Editing a nanobody against TonB

The starting design is a 126-residue nanobody, modelled with its three binding loops (the CDRs) and part of its framework against a largely helical patch of the energy transducer TonB from Terriglobales.

Target: MSFSRFKSWVARAALVAVIAASVTPSALADDRKIKSEVKPAYPELAKKMNVSGAVKVEIVITPAGTVKSAKALGGHPLLIEPSVEAAKKCKFEPGSGETTQVMTFNFKAAQ

Starting design: EVQLVESGGGLVQPGGSLRLSCAASGRTSNIIIWAWFRQAPGQEREFVAGIDFVRGSLLYADSVRGRFTNSRDNSKNTLYLQMNSLRAEDTAVYYCAAITVDYSSGSPRPDIYRYWGQGTLVTVSS

Modelled complex:
Amino acid sequence: MSFSRFKSWVARAALVAVIAASVTPSALADDRKIKSEVKPAYPELAKKMNVSGAVKVEIVITPAGTVKSAKALGGHPLLIEPSVEAAKKCKFEPGSGETTQVMTFNFKAAQ
Amino acid sequence: EVQLVESGGGLVQPGGSLRLSCAASGRTSNIIIWAWFRQAPGQEREFVAGIDFVRGSLLYADSVRGRFTNSRDNSKNTLYLQMNSLRAEDTAVYYCAAITVDYSSGSPRPDIYRYWGQGTLVTVSS
């Protein structure tokens, strides 16, 4: 019965081919292209005190291009909530699955 | 919870100087902005000066820049406002205020306008 030796060689050759095929562009996942961008409201208190800076928001985008969740990664606490709310309202191009990417919102004081 | 107590208000002539103090107690380590506001009769409260602990910067309204100086004493947990070259338009009730952040929820969220002192009156009159 030589079928087990034959299957062993085919399995190793198939494993090499599968490994080569499984090195796919998952490490090359692209950011989803934005379709509609919403700018955050500049809080009145932050504006009056000239609090400025960038807020980074991690978003999860559905296949349909909507933002499923948004979480601030950093930024001034006075600027976080308006940035998260703006991120939730953004729309992106449709894709094949969920993607996670980072948005940056910049707040520049008038003075 | 943060408690703030102002002191140092009074009557002063134009061109004079005054130093206001704001003593803080409670959970002061959560303060991200510690600031002075003022309110003249018939006016809304306006920002005067403050410390932004997130960026490590001093904040001043344009109307007081160069005349007023913020500072603090960590050992006494006290914020000071040194007011020089006082003018009649500086007459107001001066309030100390703190903005804190609650880190317990996983997302930092500021408690804006939560913590105010009772105010101290500054009158600039000849």

Numbering runs sequentially along each chain, without an antibody scheme. The binder's I33 (CDR1), F37 and F47 (framework) and I99 (CDR3) cover target L45 and M49. Its I32, V54, V101 and P110 surround target P77, while I99 and I112 meet target L78. In CDR2, D52 hydrogen-bonds to target H76, and R55 to target S52 and the backbone of target N50.

All structures and binding effects here are computed and would need experiments to confirm them. Each mutant is built from, and compared with, the best design so far, called the working design. Edits are always in the binder.

Do V101A and R114V raise binding?

Result: They do, and the predicted gain is large. In CDR3, the smaller A101 still rests on target P77. R114 had no steady contact, whereas V114 grazes target L45, and binder I99 picks up target M49. Less bulk and charge may let the loop settle against this hydrophobic surface, though neither edit can take sole credit. Both enter the working design.

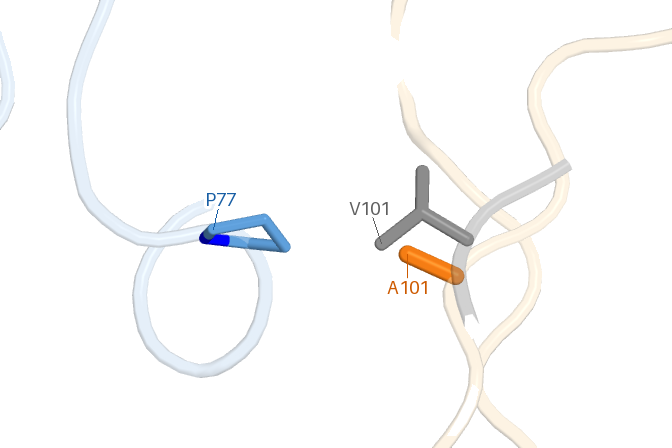
V101A beside target P77, with the old side chain gray, the new one orange and the target's residues blue. Throughout, dashed lines are the polar contacts of just the one model drawn; some don't hold up in repeat predictions, and the text doesn't count them.

Are R55N and P108T favourable changes?

Result: Yes, predicted binding improves. N55 in CDR2 gives up arginine's hydrogen bonds to target N50 and S52 and only brushes S52 and H76. In CDR3, P108 skimmed target K71, A72 and I80, while T108 sits against the strand residues K71 and A72. That closer fit may outweigh the lost bonds. Both edits are carried forward.

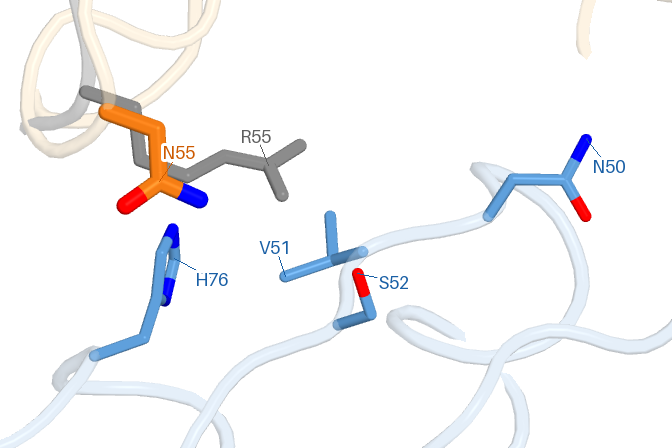
R55N with target N50, V51, S52 and H76.

Do I99V and T108K affect binding?

Result: They seem to: predicted binding weakens sharply. The shorter V99 keeps target L45 but no longer reaches M49. K108 loses target A72 and lies against K71, another positive side chain. Binder I32 also leaves target L78, and new packing between binder R109 and target E81 apparently cannot compensate. The working design stands.

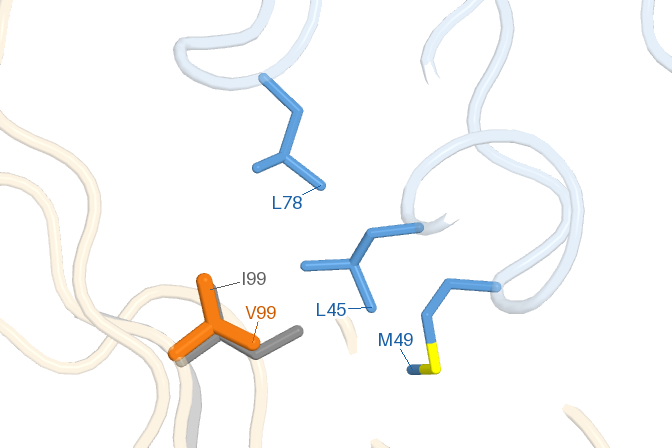
I99V with target L45, M49 and L78.

I32L and P110Y: good idea or bad idea?

Result: Bad idea; predicted binding drops. L32 in CDR1 keeps target P77 but loses L78. Y110 meets target P77 and I80, as proline did, yet its CDR3 neighbours A101, T108 and R109 lose target P77, A72 and V84 respectively. Binder L59 gains target M49, but the bulky ring may be displacing CDR3. Neither edit stays.

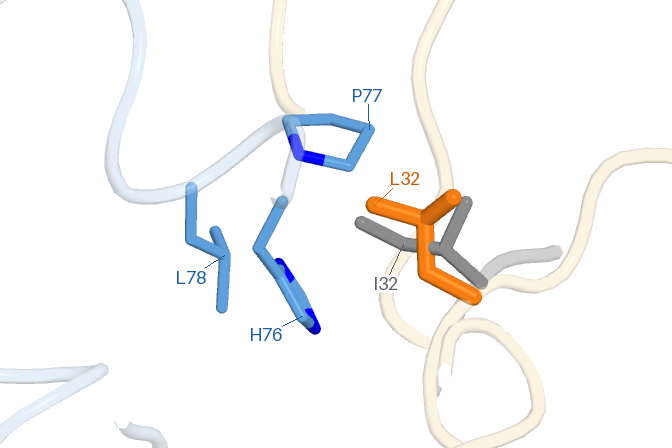
I32L with target H76, P77 and L78.

L59E and Y103G: keep or toss?

Result: Toss; predicted binding is far worse. L59 in CDR2 lightly touched target M49 and V51, whereas the charged E59 lies against N50. G103 gives up tyrosine's faint contact with target P77 and I80. Binder T108 leaves the target strand, and R109 exchanges packing on target V84 for E81. Glycine may loosen CDR3, so a residue with little direct contact could still matter.

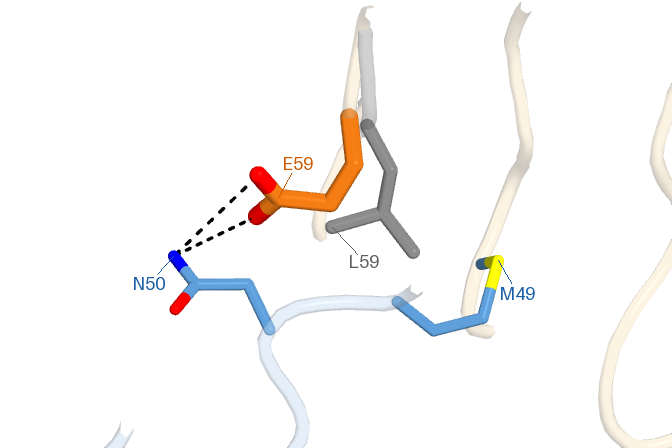
L59E with target M49 and N50, the old binder overlaid on the new pose.

Do T108K and P110S raise binding?

Result: They don't; they are predicted to lower it. K108 finds no steady partner in place of target K71 and A72. S110 loses target I80 and only skims P77. Between them, binder R109 loses target V84 and its salt bridges to E81 and E85. This stretch may rely on proline's stiffness and threonine's fit, and both remain in the working design.

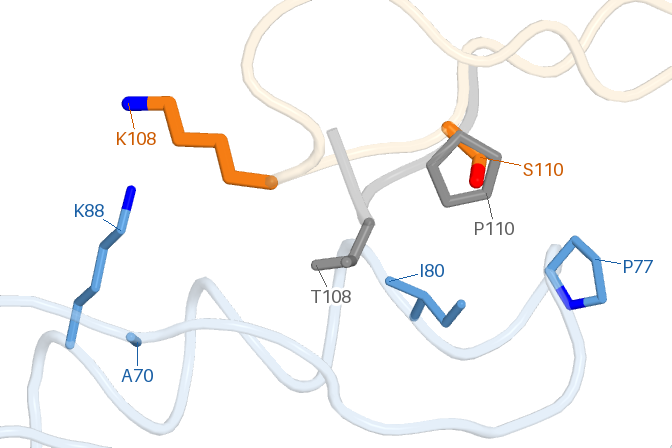
T108K and P110S with target A70, P77, I80 and K88, the old binder overlaid on the new pose.

Are D52I and Y103H favourable changes?

Result: No, they are predicted to be strongly unfavourable. Isoleucine's side chain cannot make the hydrogen bond that D52 offered target H76, and histidine replaces a tyrosine at the edge of target P77 and I80. The mutant has no reliable modelled position, so its contacts cannot explain the loss. It is set aside.

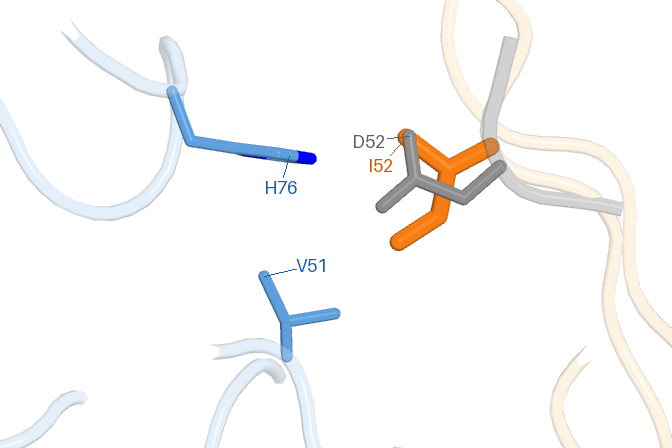
D52I with target V51 and H76, the mutant overlaid on the earlier design's pose.

Do D52H and R109V affect binding?

Result: They seem to: predicted binding falls steeply. H52 replaces the acidic partner of target H76 with a bulkier ring. R109 formed salt bridges with target E81 and E85 and lay against V84, though it also sat near the positive K88. Valine removes both attraction and repulsion. Again the placement is too uncertain to assign blame, and the working design stands.

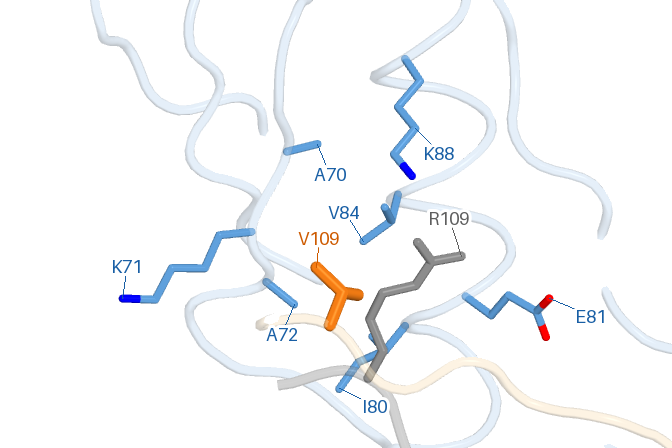
R109V with target A70, K71, A72, I80, E81, V84 and K88.

I32L and T108A: good idea or bad idea?

Result: Bad idea; binding is expected to drop. As before, L32 loses target L78 and binder A101 comes away from target P77, which suggests that isoleucine's branching fits better here. A108 only grazes target A72 and I80, probably being too small to fill threonine's place on the strand. Both edits are dropped.

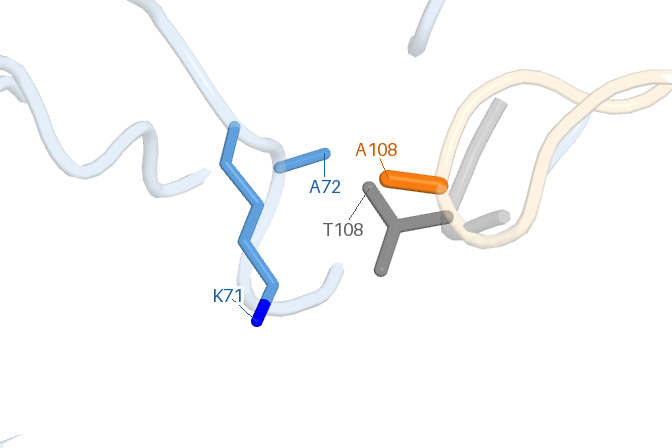
T108A with target K71 and A72.

V54Y and L59F: keep or toss?

Result: Toss; predicted binding worsens. Y54 keeps valine's contacts with target H76 and P77, adds G75 and hydrogen-bonds to its backbone. F59 rests on target M49 and N50, where leucine made only light contact with M49 and V51. The interface looks fuller, so the contacts do not explain this outcome.

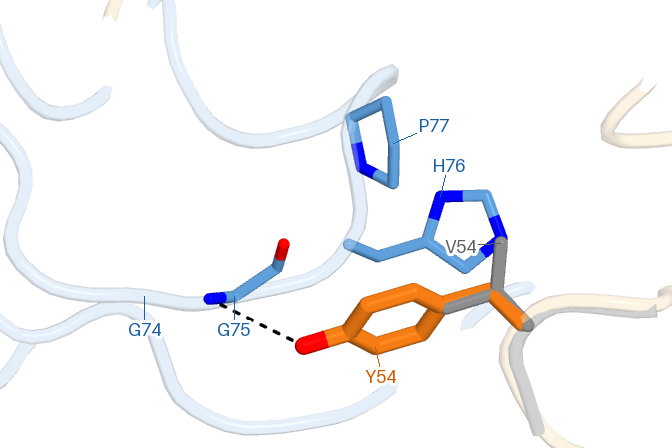
V54Y with target G74, G75, H76 and P77.

Do Y103I and T108K raise binding?

Result: They don't; predicted binding is lower. I103 loses tyrosine's light touch on target P77 and I80, and K108 meets target K71 without A72. Lysine has repeatedly missed A72, suggesting that a long, positive side chain suits this spot poorly, although it has never been tried alone. The working design is unchanged.

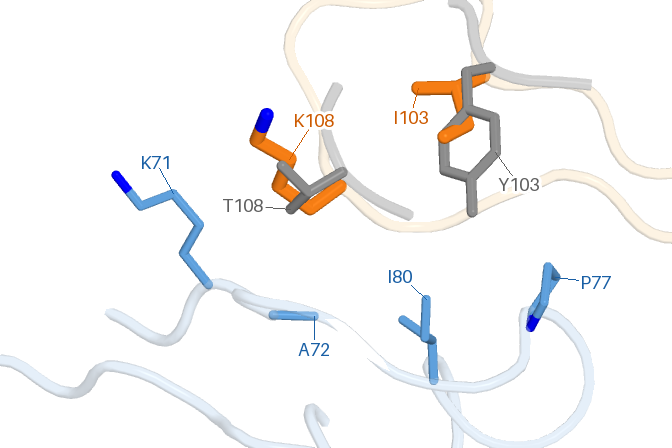
T108K and Y103I with target K71, A72, P77 and I80.

Are D52E and T108I favourable changes?

Result: No, the prediction is unfavourable. The longer E52 still hydrogen-bonds to target H76. I108 branches like threonine but is larger and lacks the hydroxyl, and it loses target A72 while only brushing K71. The mutant gains a backbone hydrogen bond between binder R45 and target K48, and binder V114 settles on target L45, evidently without making up the difference. Neither edit is kept.

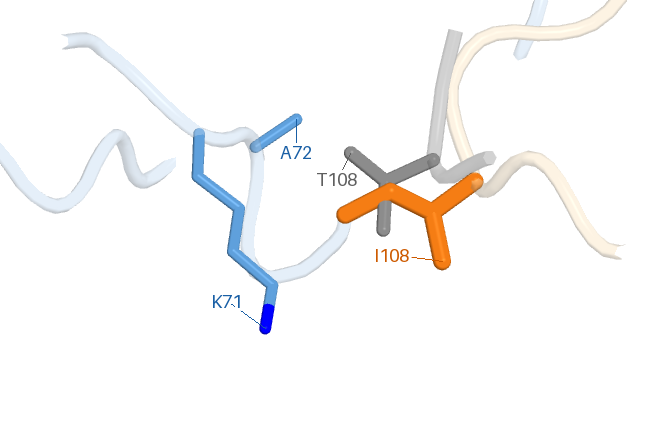
T108I with target K71 and A72.

Do V54W and R109V affect binding?

Result: They seem to: predicted binding improves. W54 spreads across target G75 as well as H76 and P77. V109 gives up the salt bridges but lies against I80, E81 and V84 on the target helix, with no charge to repel K88. Nonpolar packing may be worth more here than exposed ion pairs. The earlier loss with R109V now points toward its companion, D52H. V54W and R109V join the working design.

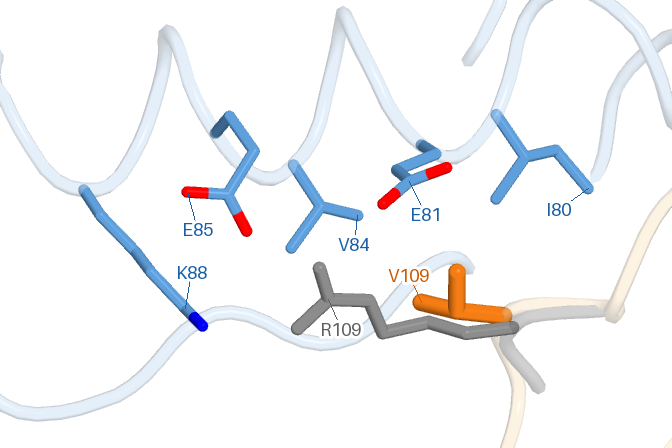
R109V with target I80, E81, V84, E85 and K88.

W54V and G56R: good idea or bad idea?

Result: Neither, really; predicted binding holds about steady. Returning to valine gives up target G75 but keeps H76 and P77. Position 56 in CDR2 has no lasting contact as glycine or arginine. Unless R56 is masking a loss, tryptophan is dispensable, which hints that R109V supplied much of the previous gain. The working design keeps W54 and G56.

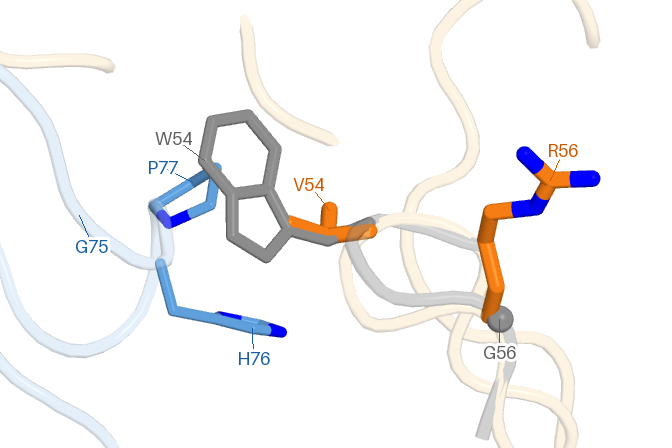
W54V and G56R with target G75, H76 and P77.

D52S and V114I: keep or toss?

Result: Toss; modelled binding worsens. S52 keeps the hydrogen bond to target H76 but loses aspartate's charge and packing, and binder I33 now contacts that histidine. I114 presses on target L45, which valine only grazed, while framework F37 loses it. The larger side chain may simply be exchanging one contact for another.

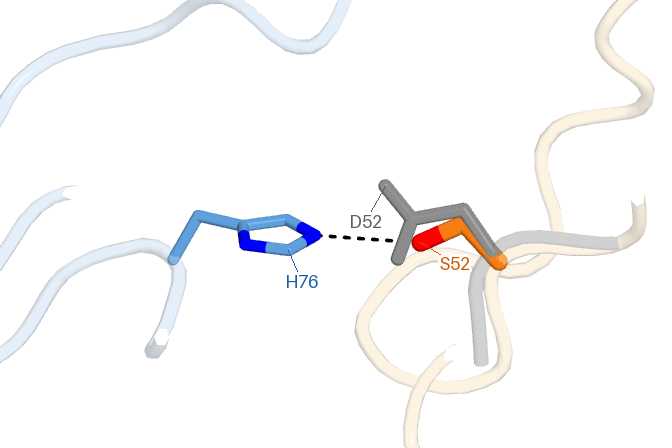
D52S with target H76, the old binder overlaid on the new pose.

Do D52S and W54D raise binding?

Result: They don't; binding is predicted to fall. S52 again keeps its hydrogen bond without the packing, and binder I33 again meets target H76. D54 touches H76 but leaves target G75 and P77 uncovered. Moving the negative charge along CDR2 does not appear to replace the original arrangement, and aspartate is probably a poor cover for a proline ring. Both edits are discarded.

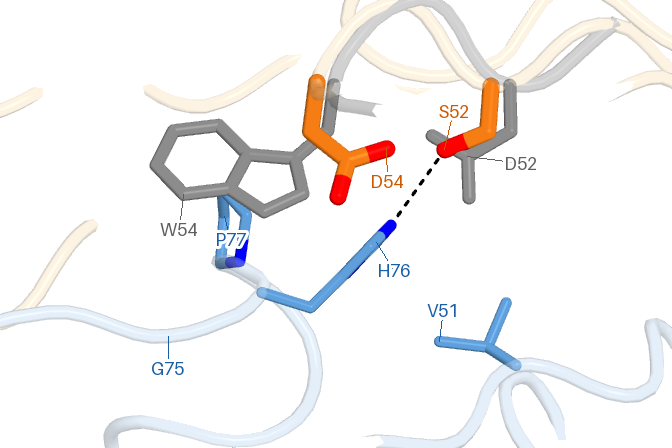
W54D and D52S with target V51, G75, H76 and P77.

Are D52Q and A101W favourable changes?

Result: No, predicted binding is much weaker. Q52 hydrogen-bonds to target H76 but loses aspartate's packing. W101 still meets target P77, yet binder I32, W54 and T108 lose target L78, G75 and K71 respectively. A large ring in alanine's place may wedge the loops away, despite a new salt bridge from framework E44 to target K48. The working design stands.

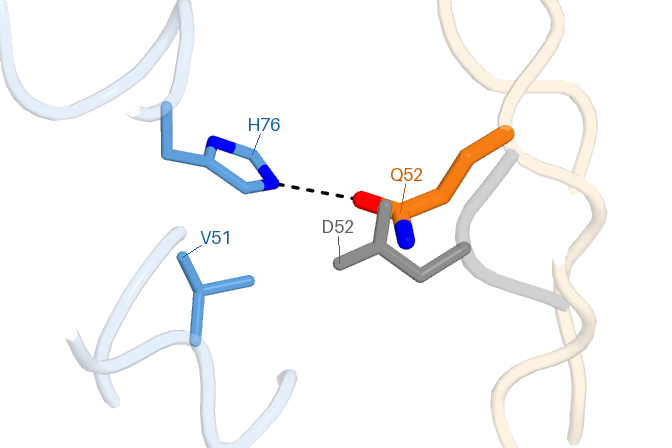
D52Q with target V51 and H76.

The best design overall carries V54W, R55N, V101A, P108T, R109V and R114V. Its predicted binding is far better than the start's, and its interface is modelled with confidence.

Final design: EVQLVESGGGLVQPGGSLRLSCAASGRTSNIIIWAWFRQAPGQEREFVAGIDFWNGSLLYADSVRGRFTNSRDNSKNTLYLQMNSLRAEDTAVYYCAAITADYSSGSTVPDIYVYWGQGTLVTVSS

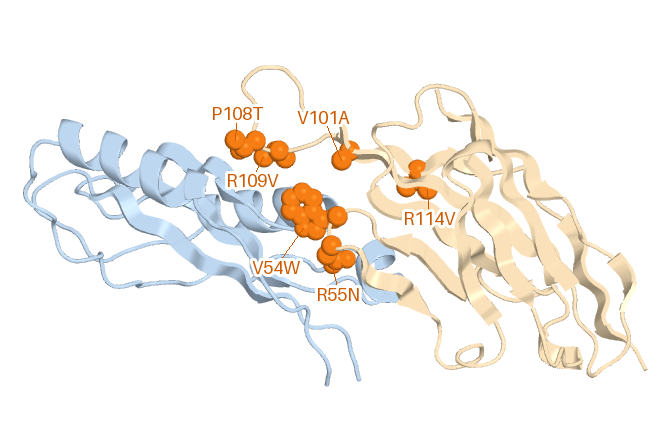
The whole final complex, with the target pale blue, the binder pale orange and side chains that differ from the start as orange spheres.

What does this target want? Since edits came in pairs, preferences at single positions are inferences. The predictions favor a close, mostly nonpolar fit on both helical patches. Binder I33, F37, F47 and I99 cover target L45 and M49, with isoleucine at 99 reaching both. Around target P77 and L78, they favor isoleucine at 32 and 112, a small residue at 101, proline at 110 and a nonpolar side chain, valine or tryptophan, at 54. Valine at 109 suits the surface of target I80, E81 and V84.

They also favor aspartate at 52 against target H76, since every mutant replacing it fared worse even when the hydrogen bond survived. Threonine at 108 fits the target strand and, in the final model, hydrogen-bonds to the backbone of A72. The predictions argue against bulk at 101 or 110, lysine at 108, aspartate at 54, replacing L59 or Y103, and assuming that an extra contact or salt bridge makes a better binder.